The target was a NUDIX domain-containing protein from Clostridia: MVQVAFYDRAEDSVYKFAVIGAKKDGRWLLCRHGKRNTWECPGGHREAGERIEDTAKRELFEETGAETYVLHPVCAYSCMRNGGEASFGMLYFAQIESLGILPDYEIAEVKCFDELPKEREFWTYPDIQPYLIEKLDSFIEKGLAKE

The starting binder was a nanobody (VHH) of 126 residues: QVQLQESGGGLVQAGGSLRLSCAASGSISGMNAMGWYRQAPGKEREFVAGISSSGRTNYADSVKGRFTISRDNAKNTVYLQMNSLKPEDTAVYYCAVLIWEISNPRGRPGPIYRYWGQGTQVTVSS

Here is the predicted structure of the unmutated complex.
């Protein structure tokens, strides 16, 4: 069982990964890795020397081919598996204006979705990312992403 | 530096086909992808199709099912087969090459270098 908790923010050094809820033309943009049948938000682990925002920008390009966008920090979150240490991520919302050539990476497909299923079989991370989407929906509803 | 030369543009009737080619010369190393963008009069340049060195493709929604991108890695050449052409496909078509590092152990994401061709006109008449 993975437990997810949300926080306003944390120190940059704490974040191990970034996840980006991306929308284009009002639709969610998700990616599928070449060896999987499941979908996930763009994202990945911080590399040495990156600020977490650098990680988000790099992963967004690598996993979707996004060329122009507006990126908004949303919140910090933690993931804790039973018996393990918590790890921290930064959640972003991206308003994608244009996509381009998809770089040669592990992503097999990028697809837009009007609605995102809650079924576990849809998600690569069923215990994490559906809850991130709920947070993103709240963030967007409050109008903060339009800024 | 990378130089790109497009060919294959021209005038065609609606419903017809054209095949664009783009040969890349110069220093192409590491990870790269090639593709096509287009720009119609009075509009911004828009993405059409892309293909990675491993052969993974992606397409703009407006051309899916009608256009097919392919590449010959030995010749560093990308092709765009355009079928079922419509007047709204009329544009200058630009070849592009993107070159980047997949990972950067030095602590910053590596730069993405973009190179453009001169463009080739495609005109689709009614």

The site centred on a target loop running from G100 to I107, with hydrophobic I101 and acidic D104, alongside strand residues E67 and L99 and helix residues R58 and F61. The nanobody's framework residues Y37 and F47 lay against I101, its CDR2 hydrogen-bonded along the loop, and its CDR3 reached the helix.

Numbering runs sequentially along each chain and follows no antibody scheme. All structures, and each change's effect on binding, were computed rather than measured.

## Variant 1: G107D and R114D

In the binder's CDR3, G107 shared a backbone hydrogen bond with target A48, and R114 formed a salt bridge with target E67. Making both aspartate was expected to lower affinity. No reliable pose emerged, though repulsion between D114 and E67 may have contributed. The starting design remained the current lead.

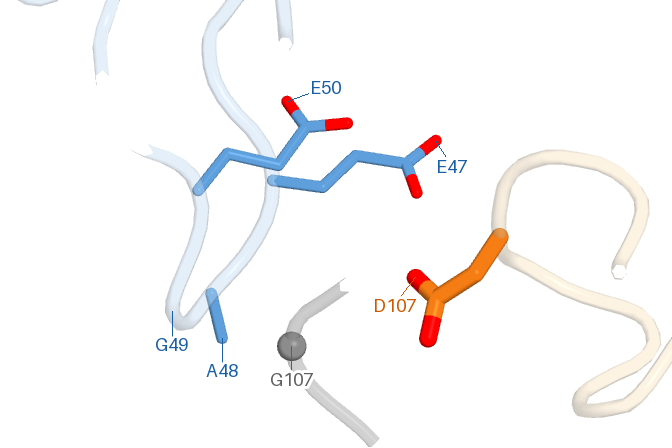
G107D is overlaid on the earlier pose near target E47 to E50, with the old residue gray, the new orange and the target blue. Throughout, dashed lines are the polar contacts of just the one model drawn; the discussion ignores those that don't recur across predictions.

## Variant 2: I102T and R108Y

Binder I102 had no stable contact, and R108, also in CDR3, only grazed target A48. The predicted bottom line was essentially unaffected binding. Neither replacement engaged the target steadily, suggesting that both positions were peripheral, and neither was kept.

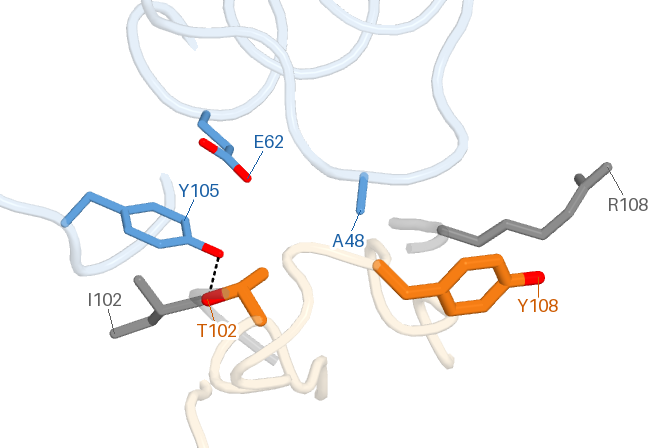
R108Y and I102T appear with target A48, E62 and Y105, the old binder overlaid on the new pose.

## Variant 3: S52W and L98V

The binder was changed at CDR2's S52, which rested against target D104, and CDR3's L98, which touched target F61 and I101. What followed was a predicted impairment, and the pair was dropped. The complex could not be placed reliably. Tryptophan may have crowded the target loop, but its effect was not separated from valine's.

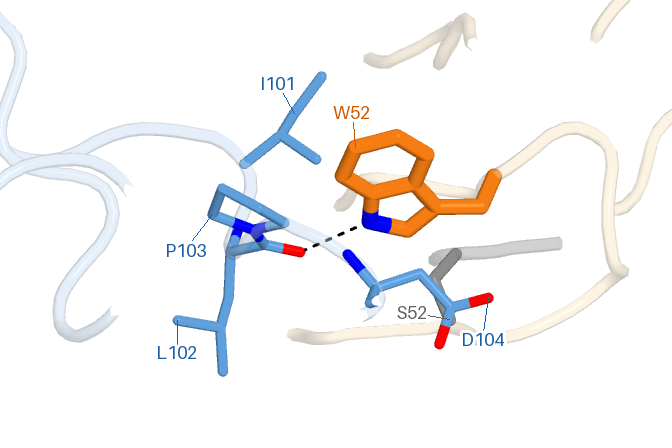
S52W is shown beside target I101 to D104.

## Variant 4: A96L and I102G

At the base of CDR3, binder A96 scarcely reached target I101, while binder I102 still lacked a partner. Modelling suggested that the pair enhanced recognition, and it became the current lead. L96 now nestled against I101, G102 made no lasting contact, and binder R114 lost its salt bridge. Leucine plausibly covered more hydrophobic surface, although glycine's flexibility could also have helped.

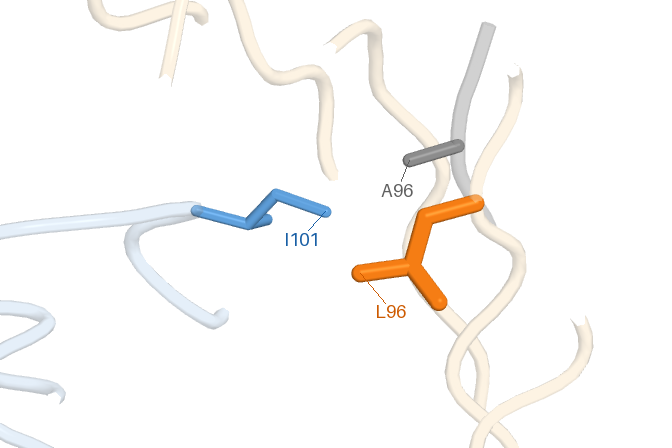
A96L is shown beside target I101.

## Variant 5: S54R and L98S

Binder S54 in CDR2 hydrogen-bonded to target D104, and L98 lay against target F61 and I101. Computed affinity after these changes turned out far lower, so the current lead stood. With no dependable pose, the cause was uncertain: arginine may have been too long to replace a close hydroxyl bond, despite its complementary charge, and serine offered less packing surface than leucine.

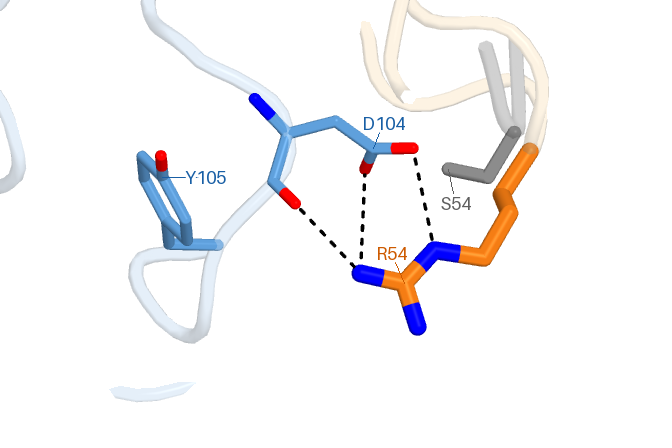
S54R appears with target D104 and Y105.

## Variant 6: N58E and R106Y

Binder N58 in CDR2 hydrogen-bonded to the backbone of target G100 and L102 and touched I101; CDR3's R106 had no regular partner. Together the changes sharply decreased predicted affinity and were discarded. No trustworthy pose was found. Unlike asparagine, charged glutamate cannot donate a side-chain hydrogen bond, a possible explanation, though R106Y may have shared the blame.

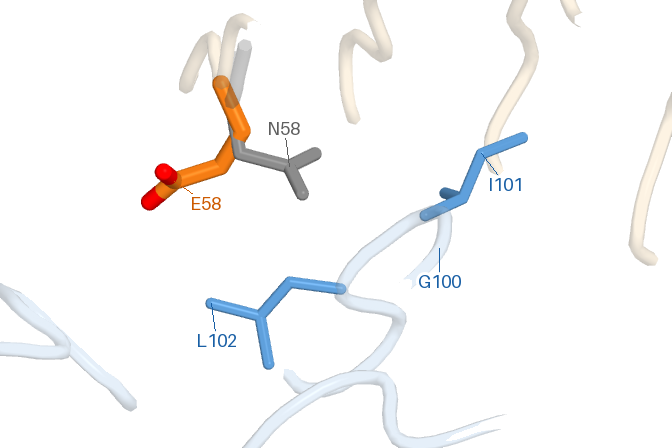
N58E appears with target G100, I101 and L102.

## Variant 7: G107Y

In the current lead, binder G107 no longer held a steady contact. Tyrosine there was expected to lower affinity and was not kept. It merely brushed target E47 and A48. Binder Y37 gained a hydrogen bond to the target I101 backbone, but S52 lost its packing against target D104, S54 its bond to D104, and N58 its packing against I101. The change apparently disturbed CDR2 from a distance.

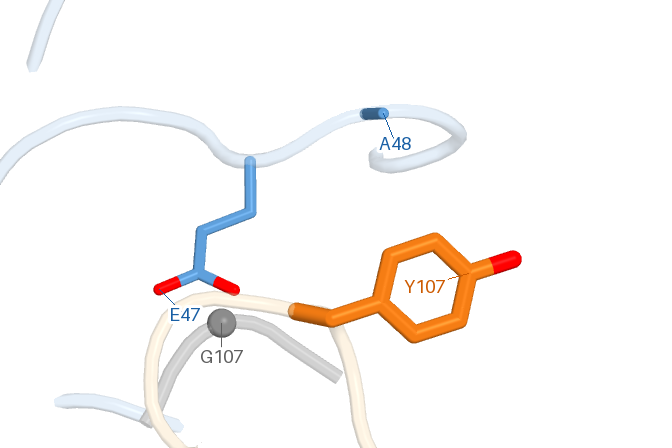
G107Y appears with target E47 and A48, the old binder overlaid on the new pose.

## Variant 8: G107R and R114E

Binder G107 was unengaged, and R114 only skimmed target F61 and E67. The computed verdict was poorer binding, leaving the current lead in place. R107 faintly touched target R58 and E62, E114 found no stable partner, and binder R56 gained contact with target Y105. Every variant replacing G107 had fared worse, perhaps because CDR3 needed glycine's backbone freedom there.

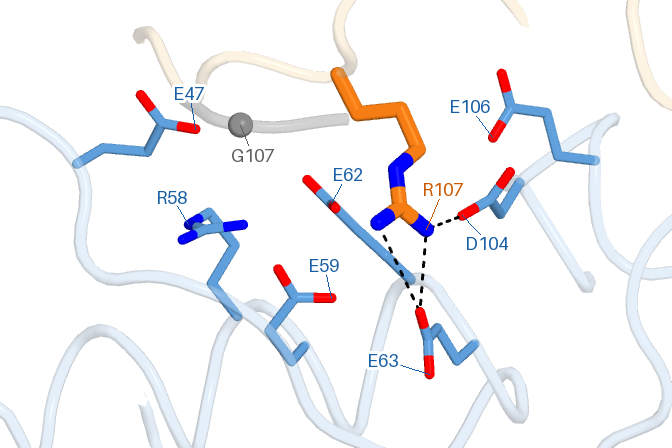
G107R is shown among target residues including R58, E62 and D104.

## Variant 9: G50F and R108Y

The binder was changed at CDR2's G50, just within reach of target I101, and at R108, which had no steady contact. A severe predicted impairment followed, with no credible pose, and both changes were dropped. Since R108Y had been tolerated in variant 2, crowding by phenylalanine was the likelier cause.

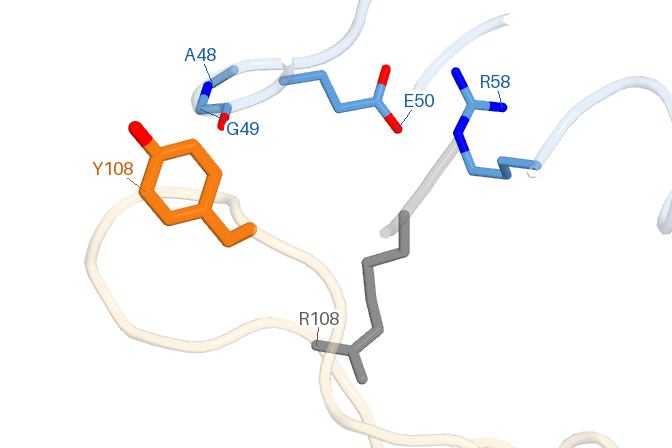
R108Y is overlaid on the earlier pose near target A48, G49, E50 and R58.

## Variant 10: L98Q and P111G

Binder L98 sat against target F61 and I101, while P111, further along CDR3, made no lasting contact. Modelling suggested enhanced recognition, and both changes entered the current lead.

Neither new residue touched the target steadily. Binder A33, R56 and W100 gained packing against target I101, A108 and F61, respectively, while binder Y37 and L96 lost theirs against I101, and P109 against target E50. These exchanges did not clearly explain the gain; a more flexible CDR3 may have settled differently.

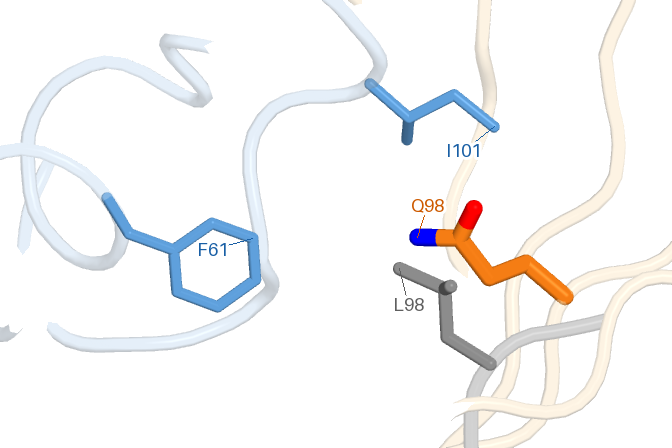
L98Q is shown beside target F61 and I101.

## Variant 11: G50L and R56F

Binder G50 grazed target I101. R56, also in CDR2, formed a salt bridge with target D104, bonded to the backbone of Y105 and I107, and touched A108. Predicted affinity turned out far lower, and the pair was rejected. No pose was dependable, but phenylalanine could not supply arginine's polar bonds, and position 50 may again have lacked room.

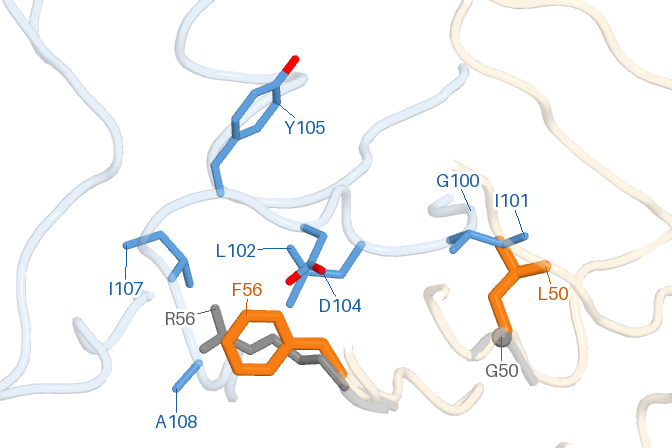
R56F and G50L are overlaid on the earlier pose near target residues including I101, D104, Y105 and I107.

## Variant 12: M31I

Binder M31 in CDR1 leaned on target D104 and Y105. The change greatly increased predicted affinity and joined the current lead.

I31 itself made no steady contact, but its neighbour N32 now packed against target P103 and D104 and bonded to the D104 backbone. Binder A33 and W100 lost their recently gained packing, and R56 its bond to target I107. The shorter, branched isoleucine probably repositioned CDR1, letting N32 approach.

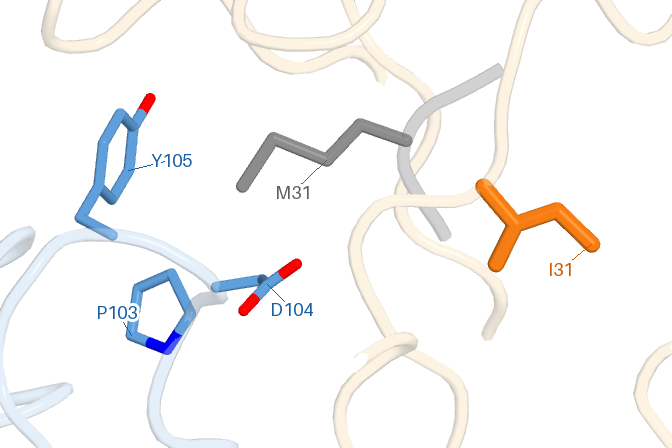
M31I appears with target P103, D104 and Y105.

## Variant 13: R106P and I112K

In CDR3, binder R106 now hydrogen-bonded to the target D104 backbone, and I112 rested on target F61. The changes were expected to lower affinity greatly and were not kept.

The pose shifted. K112 formed a salt bridge with target E62, and P106 just reached target A48. Binder W100 gained packing against target E62 and P103, but N58 lost its packing against target L102, and P109 against target R58. The new charge pair seemingly could not repay those losses.

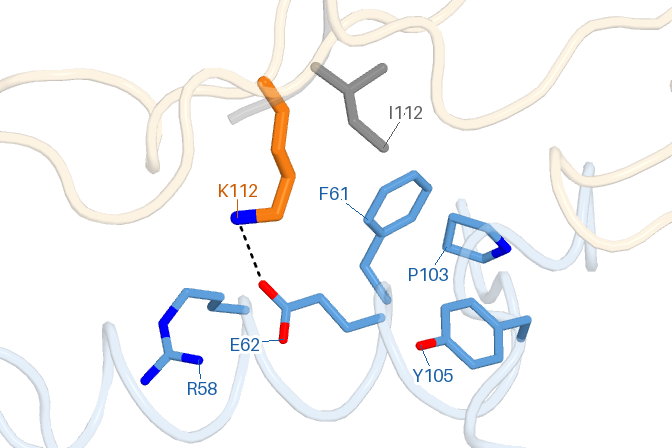
I112K is shown among target residues including R58, F61 and E62.

## Variant 14: R56L and L96W

Binder R56 bonded to the target Y105 backbone and lay along I107 and A108, while L96 touched target I101. The predicted bottom line was much poorer binding, without a reliable pose, so the current lead stayed. Losing arginine's hydrogen bond, overfilling the space beside I101, or both could have been responsible.

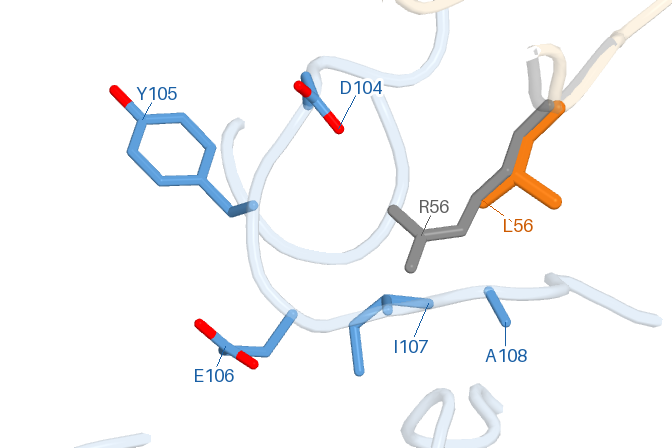
R56L is overlaid on the earlier pose near target D104 to A108.

## Variant 15: Q98K

The binder was changed only at Q98, which lightly touched target F61, I101 and P103. What followed was a large predicted impairment, and glutamine stayed. No convincing pose emerged. Leucine and neutral glutamine had both been accommodated, so these nonpolar surroundings probably disfavoured lysine's charge.

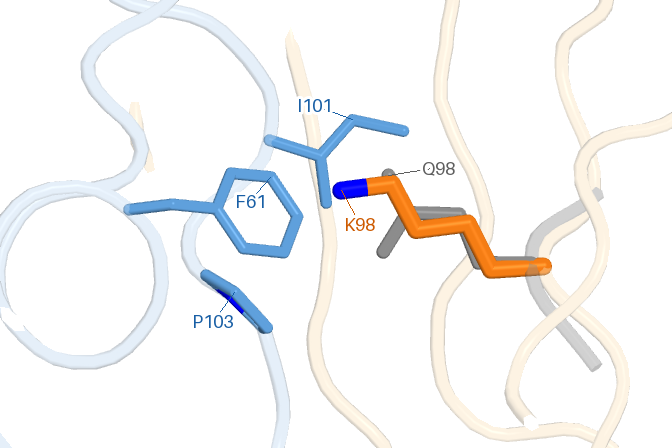
Q98K is overlaid on the earlier pose near target F61, I101 and P103.

## The resulting design

The best design was variant 12, carrying M31I, A96L, L98Q, I102G and P111G. It was predicted to bind far better than the start, with a confidently modelled interface: QVQLQESGGGLVQAGGSLRLSCAASGSISGINAMGWYRQAPGKEREFVAGISSSGRTNYADSVKGRFTISRDNAKNTVYLQMNSLKPEDTAVYYCLVQIWEGSNPRGRPGGIYRYWGQGTQVTVSS

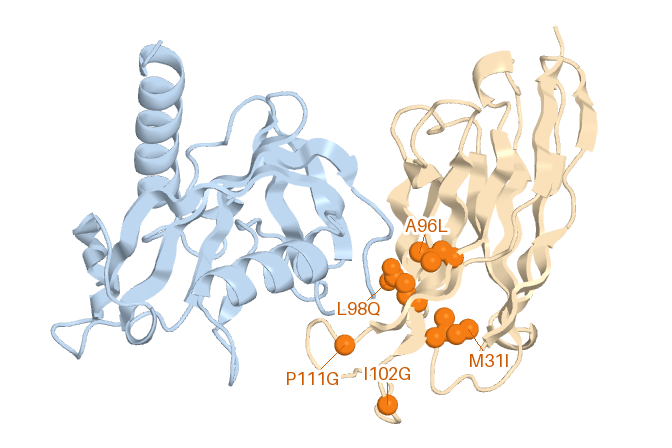
The final complex shows the target in pale blue and the binder in pale orange, with changed side chains as orange spheres.

The predictions favoured a binder that met the target loop with hydrogen bonds: small serines at 52 to 54 around target D104, and N32, R56, N58 and R106 along the target backbone. They also favoured hydrophobic cover, with binder Y37, F47 and L96 around target I101, W100 against Y105, and P109 and I112 on the helix. At target E67, binder Y37 supplied a hydroxyl and R114 a restored salt bridge.

Positions with little direct contact mattered too: the predictions preferred isoleucine to methionine at binder position 31, glycine at 107 and an uncharged residue at 98. Bulk at 50, 52 or 54, tryptophan at 96, lysine at 112 and loss of hydrogen-bond donors at 56 or 58 all looked best avoided, although each was seen only alongside another change.